A leucine on a strand of the target, a CYTH domain-containing protein from Bacteroidota, lies against several CDR2 residues of the starting nanobody. All structures and binding outcomes here are computed, not measured.

Target sequence: MPKEIERKFLVDKTLWQQLEKPQGTYLRQGYLSTDPARTVRVRIAGERAYLTIKGKTTGISRSEWEYPIPLADARALLDELIPASIEKRRYVIEFEGRHWEVDAFEGANQGLLVAELELQSEEEAFALPPGWTGRYQRMPAM

Starting nanobody: QVQLVESGGGLVQAGGSLRLSCAASGSLSDGDVVGWYRQAPGKQRELVAAILYTGNTQYADSVKGRFTLSRDNAKNTVYLQMNSLKPEDTAVYYCNVLEQLFYWGQGTQVTVSS

Predicted starting complex, target first:
């Protein structure tokens, strides 16, 4: 299994406001444990919710267990046991045959826009959507 | 889990400059977004500026052109250079990592007198 390679960019707010966007998915998440040896995450994704447990990363691998949980339980866990949660709306933006995930953060992070793209290799070439900025340059695929 | 400590605040006259520091207790990863936030009395905390490991930055409209973020990855420190300060910039300033907003530090007070 190849290593997951992900690139992140901060998106210009003016250009984002002008872009025609699909309906985004509401995400709310937080951690019961941030211990790198055993992270435990609660996440609401739209009408679904998940409990995710991850072990320590060893080399390029990491054990993961993910369980759907009732939405009401996720809300209660986030409200009662997790002192600060992250809220965002995730949009999938199609550009030149690629699926960009753009997170528009809410609450305390209102105004933050982060785009992510998953690549097959560090050398894989990709185009940035017009007006999006980043330090990563296109690299030719060969 | 990373703890962040703010420093560099103070009293300055309008038009002046300050440089805030955000020192991390552990290594910041390439995917970490470090943000500076501020909270004036009686107002909600608001994002002021954010920076990626790569140096890619984003600023609130109210500070664009006056504030500059930079990041020293060797020192695990993010700097907020604040120029042309206005009384409206008076607030407690906090830094945090986006994915680790469990915990807000004490912040650093910035007071801009007219």
């Amino acid at each position: 299994m190849p290593k997951e390679i992900e690139r992140k960019f901060l998106v210009d707010k003016t250009l984002w406001q002008q872009l025609e966007k699909p309906q985004g998915t509401y995400l709310r998440q937080g951690y019961l444990s941030t211990d790198p040896a055993r992270t435990v995450r609660v996440r609401i994704a739209g009408e679904r919710a998940y409990l995710t447990i991850k072990g320590k990363t060893t080399g390029i691998s990491r054990s993961e267990w993910e369980y759907p949980i009732p939405l009401a339980d996720a809300r209660a866990l986030l409200d009662e046991l997790i002192p600060a949660s992250i809220e965002k709306r995730r949009y999938v933006i199609e550009f030149e045959g690629r699926h960009w995930e753009v997170d528009a953060f809410e609450g305390a992070n209102q105004g933050l826009l982060v785009a992510e793209l998953e690549l097959q290799s560090e050398e894989e070439a990709f185009a940035l959507p017009p007006g999006w900025t980043g330090r990563y340059q296109r690299m030719p695929a060969m | 889990q990373v703890q962040l400590v703010e420093s560099g605040g103070g009293l300055v006259q309008a038009g002046g400059s300050l440089r805030l520091s955000c020192a991390a207790s552990g290594s910041l990863s390439d995917g970490d977004v470090v943000g500076w936030y501020r909270q004036a009395p009686g107002k909600q905390r608001e994002l002021v500026a954010a920076i990626l490991y790569t140096g890619n930055t984003q600023y609130a409209d109210s500070v664009k052109g006056r504030f500059t973020l930079s990041r020293d990855n060797a020192k695990n420190t993010v700097y907020l250079q604040m120029n042309s300060l206005k009384p409206e910039d008076t607030a407690v300033y906090y830094c945090n990592v986006l994915e680790q907003l469990f915990y807000w530090g004490q912040g650093t007070q910035v007071t801009v007198s007219s």

Numbering is sequential along each chain, and residues are the binder's unless marked as the target's.

## Design 1

Problem: Leu52 in CDR2 rests on target Lys8, Phe9 and Leu10, while Glu99 in CDR3 grazes target Tyr31. Would Leu52Trp with Glu99Phe give a firmer predicted hold?

Solution: No, a far weaker one. No reliable pose emerges, so contacts cannot explain the loss.

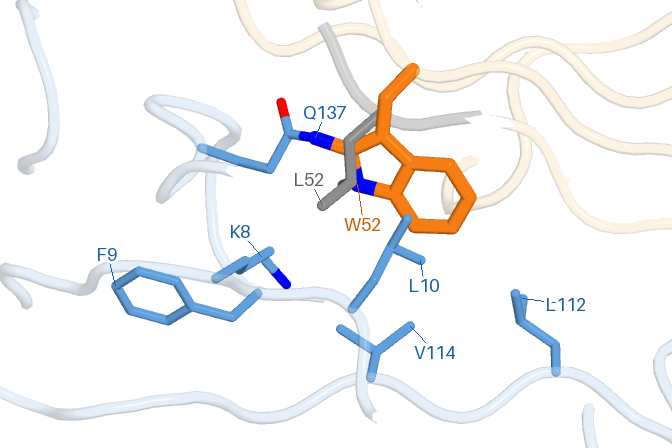
Leu52Trp near target Lys8, Phe9 and Leu10, with the old side chain gray, the new orange and target residues blue. Each close-up shows one of several predicted models, with close polar atoms joined by dashes; the description keeps to bonds found in a majority of the models.

## Design 2

Problem: Asp32 in CDR1 has no lasting target contact. True or false: Asp32Glu weakens predicted binding.

Solution: False; it stays about level. Glu32 also finds no partner, though Asp61 gains a salt bridge to target Lys13. The starting design is kept.

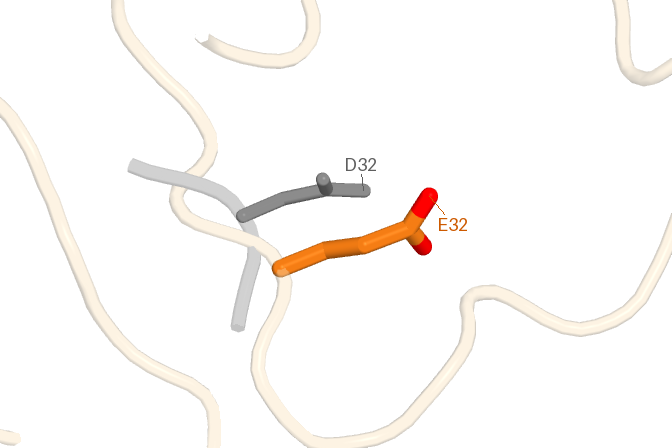
Asp32Glu, with no target residue close enough to draw.

## Design 3

Problem: Val33 and Ala50 graze target Leu112, while Gln58 contacts target Leu10 and Leu112 and hydrogen-bonds to nearby backbone. Are Val33Trp, Ala50Tyr and Gln58Lys together expected to enhance or reduce affinity?

Solution: They are expected to reduce it. The pose is uncertain; two new aromatic side chains may crowd the interface.

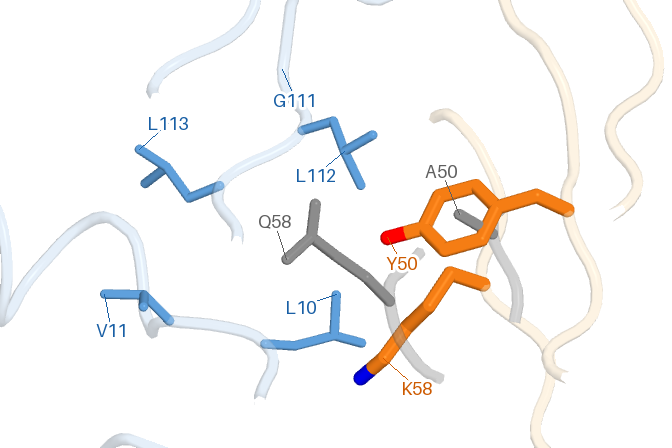
Gln58Lys and Ala50Tyr near target Leu10, Val11 and Leu112.

## Design 4

Problem: Val33 and Ile51 brush target Leu112 and Leu10 respectively, and Phe102 lies against target Tyr31 and Thr34. Would Val33Ala, Ile51Val and Phe102Pro tighten the modelled grip?

Solution: No, they loosen it. The pose shifts, Ala33 loses contact and Pro102 only skims target Ala84, suggesting that less nonpolar surface is buried.

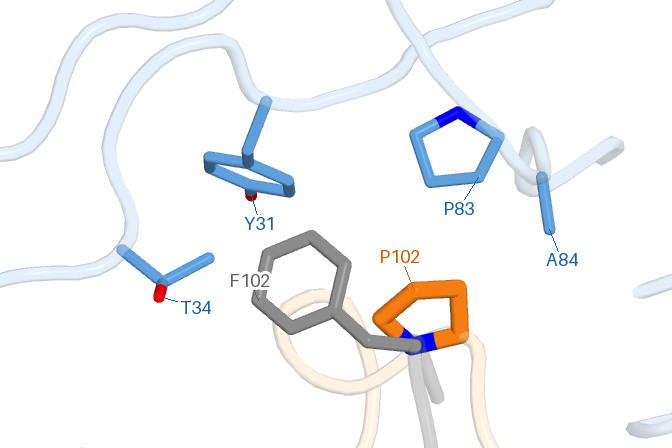
Phe102Pro near target Tyr31, Thr34 and Ala84.

## Design 5

Problem: The backbone of Gly31 in CDR1 hydrogen-bonds to target Lys8. True or false: Gly31Phe weakens predicted binding.

Solution: False; it improves, making this the best design so far. Phe31 has no steady contact, but the binder repositions. Despite lost hydrogen bonds, Asp32 gains a salt bridge to target Lys8 and Gln100 meets target Tyr31, so the benefit is probably indirect.

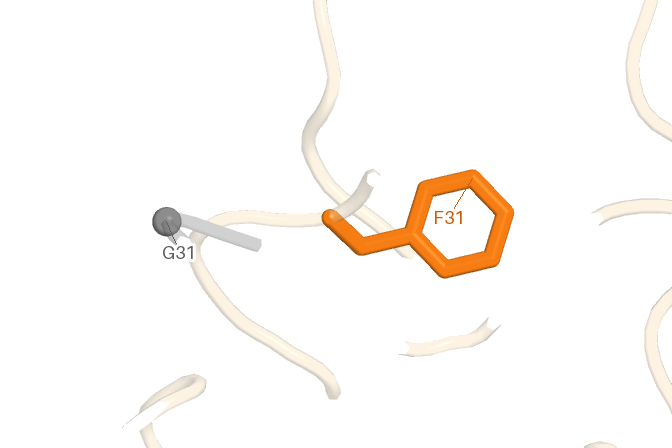
Gly31Phe, with the old binder overlaid on the new pose and no target residue close enough to draw.

## Design 6

Problem: Asp32 now pairs with target Lys8, and Tyr103 brushes target Thr34. Are Asp32Asn and Tyr103Arg expected to enhance or reduce affinity?

Solution: Neither, and they are dropped. Neutral Asn32 touches target Lys8 without a salt bridge, and Arg103 has no partner. New framework hydrogen bonds to target Ala108 and Gln110 may compensate.

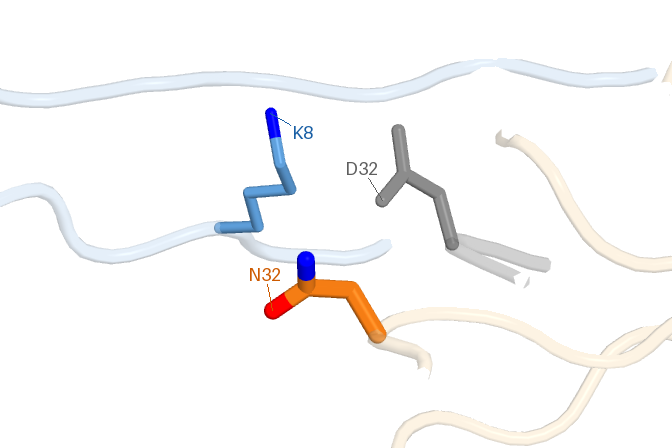
Asp32Asn beside target Lys8.

## Design 7

Problem: Leu52 covers target Lys8 through Leu10, and Leu98 meets target Phe105. Would Leu52Asn with Leu98Phe give a firmer predicted hold?

Solution: No, about the same, so neither is kept. Phe98 retains the old contact. Asn52 touches target Leu10 and hydrogen-bonds to the backbone of target Lys8, perhaps offsetting lost packing.

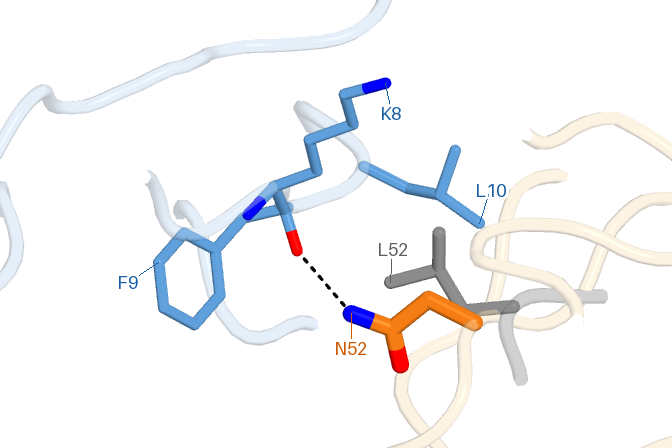
Leu52Asn beside target Lys8, Phe9 and Leu10.

## Design 8

Problem: Leu52 covers that same strand, Asn56 touches target Gly134, and Phe102 now nestles among target Ile86, Phe105, Asn109 and Leu112. True or false: Leu52Ile, Asn56Leu and Phe102Leu together weaken predicted binding.

Solution: True. Leu56 reaches target Phe9 and Thr133, but Ile52 keeps only target Lys8, Leu102 leaves the largely hydrophobic patch, and Asp32 loses its salt bridge. Any of these losses could contribute.

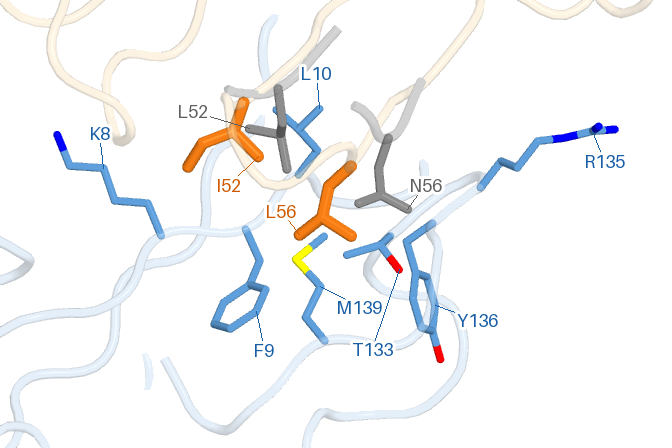
Asn56Leu and Leu52Ile near target Lys8, Phe9 and Thr133.

## Design 9

Problem: In CDR3, Asn96 grazes target Asn109, Leu101 contacts target Tyr31 and Ile86, and Phe102 occupies its patch. Are Asn96Asp, Leu101Phe and Phe102Tyr expected to enhance or reduce affinity?

Solution: A reduction is expected. Asp96 and Phe101 lack steady contacts, and Tyr102 moves to target Thr34 and Pro83. Its hydroxyl may suit the patch poorly, though that effect is not isolated.

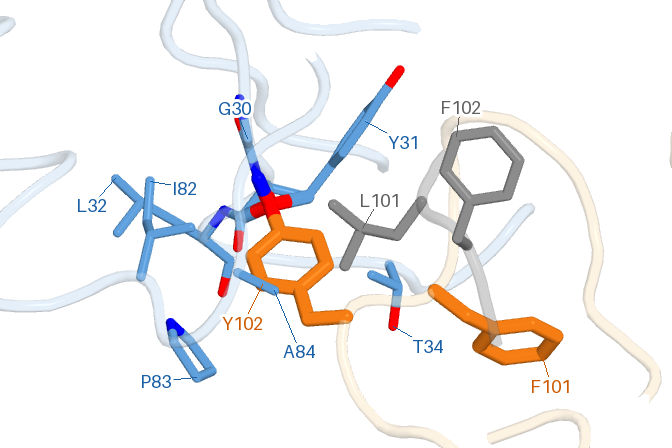
Phe102Tyr and Leu101Phe near target Tyr31, Thr34 and Pro83, with the old binder overlaid on the new pose.

## Design 10

Problem: Gln58 touches target Leu10 and hydrogen-bonds to the backbone of target Val11, while Gln100 meets target Tyr31. Would Gln58Asn with Gln100Leu tighten the modelled grip?

Solution: Yes, and both join Gly31Phe in the best design so far. Asn58 stays on target Leu10, now joined by Ala50, and Leu100 spans target Tyr31 and Thr34. Broader nonpolar packing plausibly helps, but neither substitution can be credited alone.

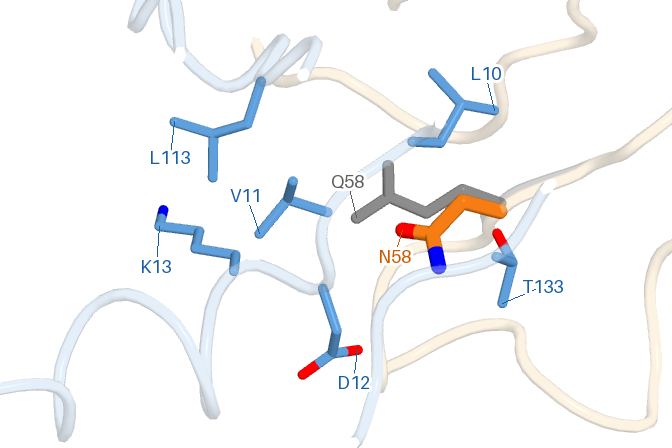
Gln58Asn near target Leu10 and Val11.

## Design 11

Problem: Ala50 sits on target Leu10, and Leu100 on target Tyr31 and Thr34. True or false: Ala50Arg with Leu100Phe weakens predicted binding.

Solution: True, and greatly, leaving no dependable pose. As with tyrosine earlier, position 50 may lack room for a large side chain, although both designs include other substitutions.

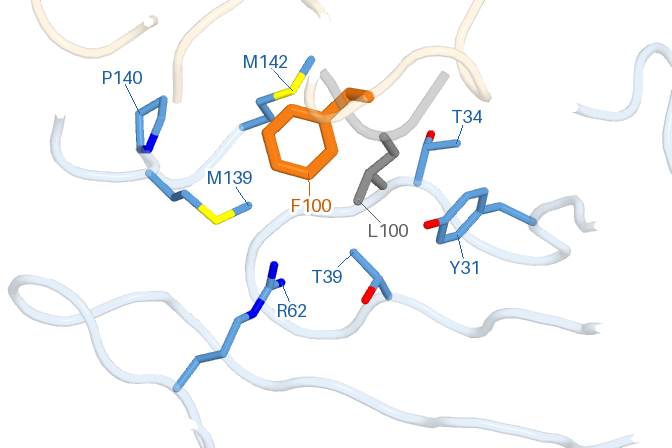
Leu100Phe near target Tyr31 and Thr34.

## Design 12

Problem: Asp32 forms a salt bridge with target Lys8. In this setting, is Asp32Glu expected to enhance or reduce affinity?

Solution: Neither, so Asp32 stays. The longer glutamate keeps the bridge and adds packing against the lysine, apparently to little benefit.

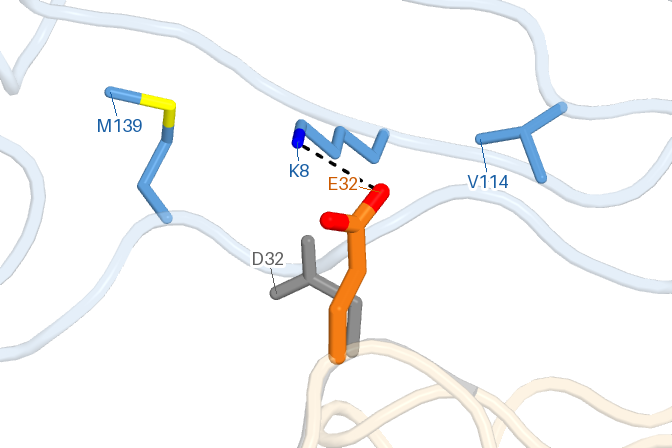
Asp32Glu near target Lys8, Val114 and Met139.

## Design 13

Problem: Val33 contacts target Leu112, Val34 has no steady partner, and Leu100 covers target Tyr31 and Thr34. Would Val33Ile, Val34Ile and Leu100Gly give a firmer predicted hold?

Solution: No, a weaker one. Ile33 switches to target Val114, Ile34 remains unengaged, and Gly100 hardly reaches the target. Losing leucine's packing against the tyrosine ring is a likely contributor.

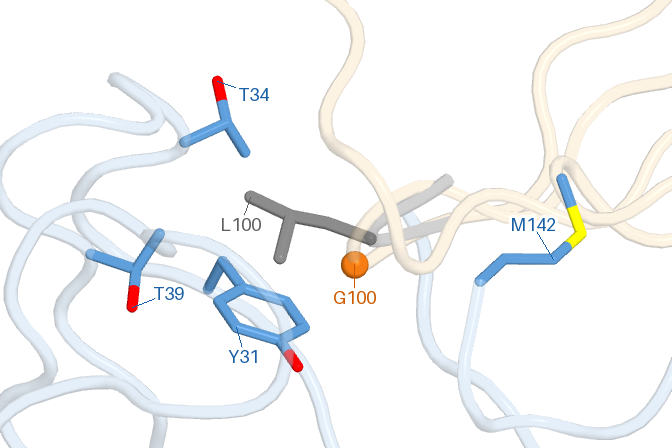
Leu100Gly near target Tyr31 and Thr34.

## Design 14

Problem: Asp32 pairs with target Lys8, Thr57 in CDR2 skims target Leu10 and Thr133, and Leu101 contacts target Tyr31, Ala84 and Ile86. True or false: Asp32Glu, Thr57Leu and Leu101Ile together weaken predicted binding.

Solution: False; it improves, and all three are kept. Leu57 lies along target Arg135, Tyr136 and Gln137, and its backbone hydrogen-bonds to target Thr133 and Arg135. Since Asp32Glu alone changes little and Ile101 makes lighter contact, Leu57 is a plausible but unproven source of the gain.

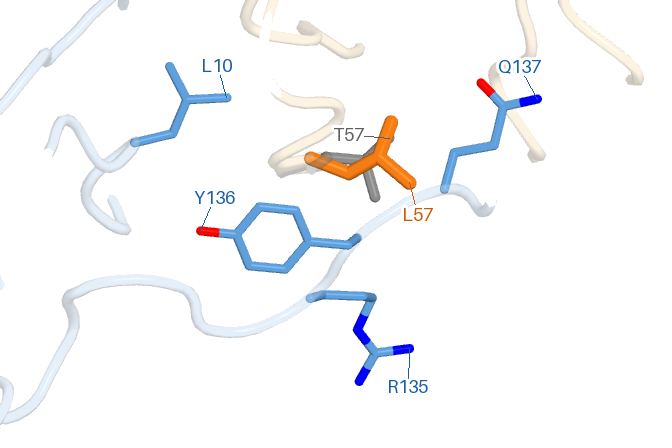
Thr57Leu near target Arg135, Tyr136 and Gln137.

## Design 15

Problem: Leu52 contacts target Lys8, Phe9, Leu10 and Val114, while Tyr59 has no steady partner. Are Leu52Ser and Tyr59Arg expected to enhance or reduce affinity?

Solution: A large reduction is expected. Ser52 retains only target Leu10, Arg59 finds no partner, and Asn56 loses hydrogen bonds to target Thr133 and Arg135. Serine may be too small to support CDR2 here.

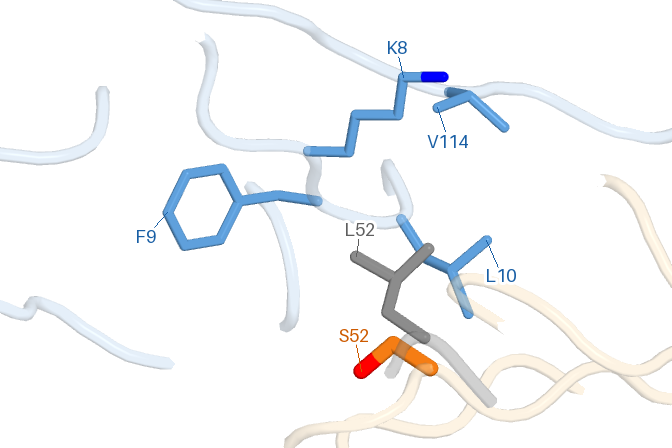
Leu52Ser near target Lys8, Phe9, Leu10 and Val114.

## What the predictions favor

Design 14 is best overall, with far better predicted binding than the start. It carries Gly31Phe, Asp32Glu, Thr57Leu, Gln58Asn, Gln100Leu and Leu101Ile, and its interface is modelled with confidence.

Final sequence: QVQLVESGGGLVQAGGSLRLSCAASGSLSDFEVVGWYRQAPGKQRELVAAILYTGNLNYADSVKGRFTLSRDNAKNTVYLQMNSLKPEDTAVYYCNVLELIFYWGQGTQVTVSS

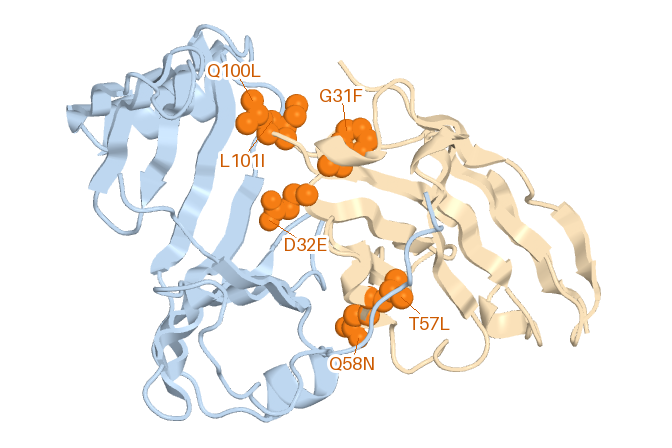
The final complex, with the target pale blue, the binder pale orange and substituted side chains as orange spheres.

The predictions favor a CDR2 that covers target Leu10 and hydrogen-bonds to the backbone of the target's Thr133 to Gln137 loop, using small Ala50, nonpolar Leu52 and Leu57, and asparagines at 56 and 58. In CDR3, they favor Leu100 against target Tyr31 and Phe102 among target Ile86, Phe105 and Leu112. In CDR1, Phe31 seems to help through the pose, and either acidic residue at 32 can pair with target Lys8, though that charge appears dispensable.

The cautions are less certain, because they come from combined substitutions. The predictions disfavor designs with bulk at 50, tryptophan, isoleucine or serine at 52 (where asparagine is tolerated), glycine at 100, or replacements for Val33 or Phe102.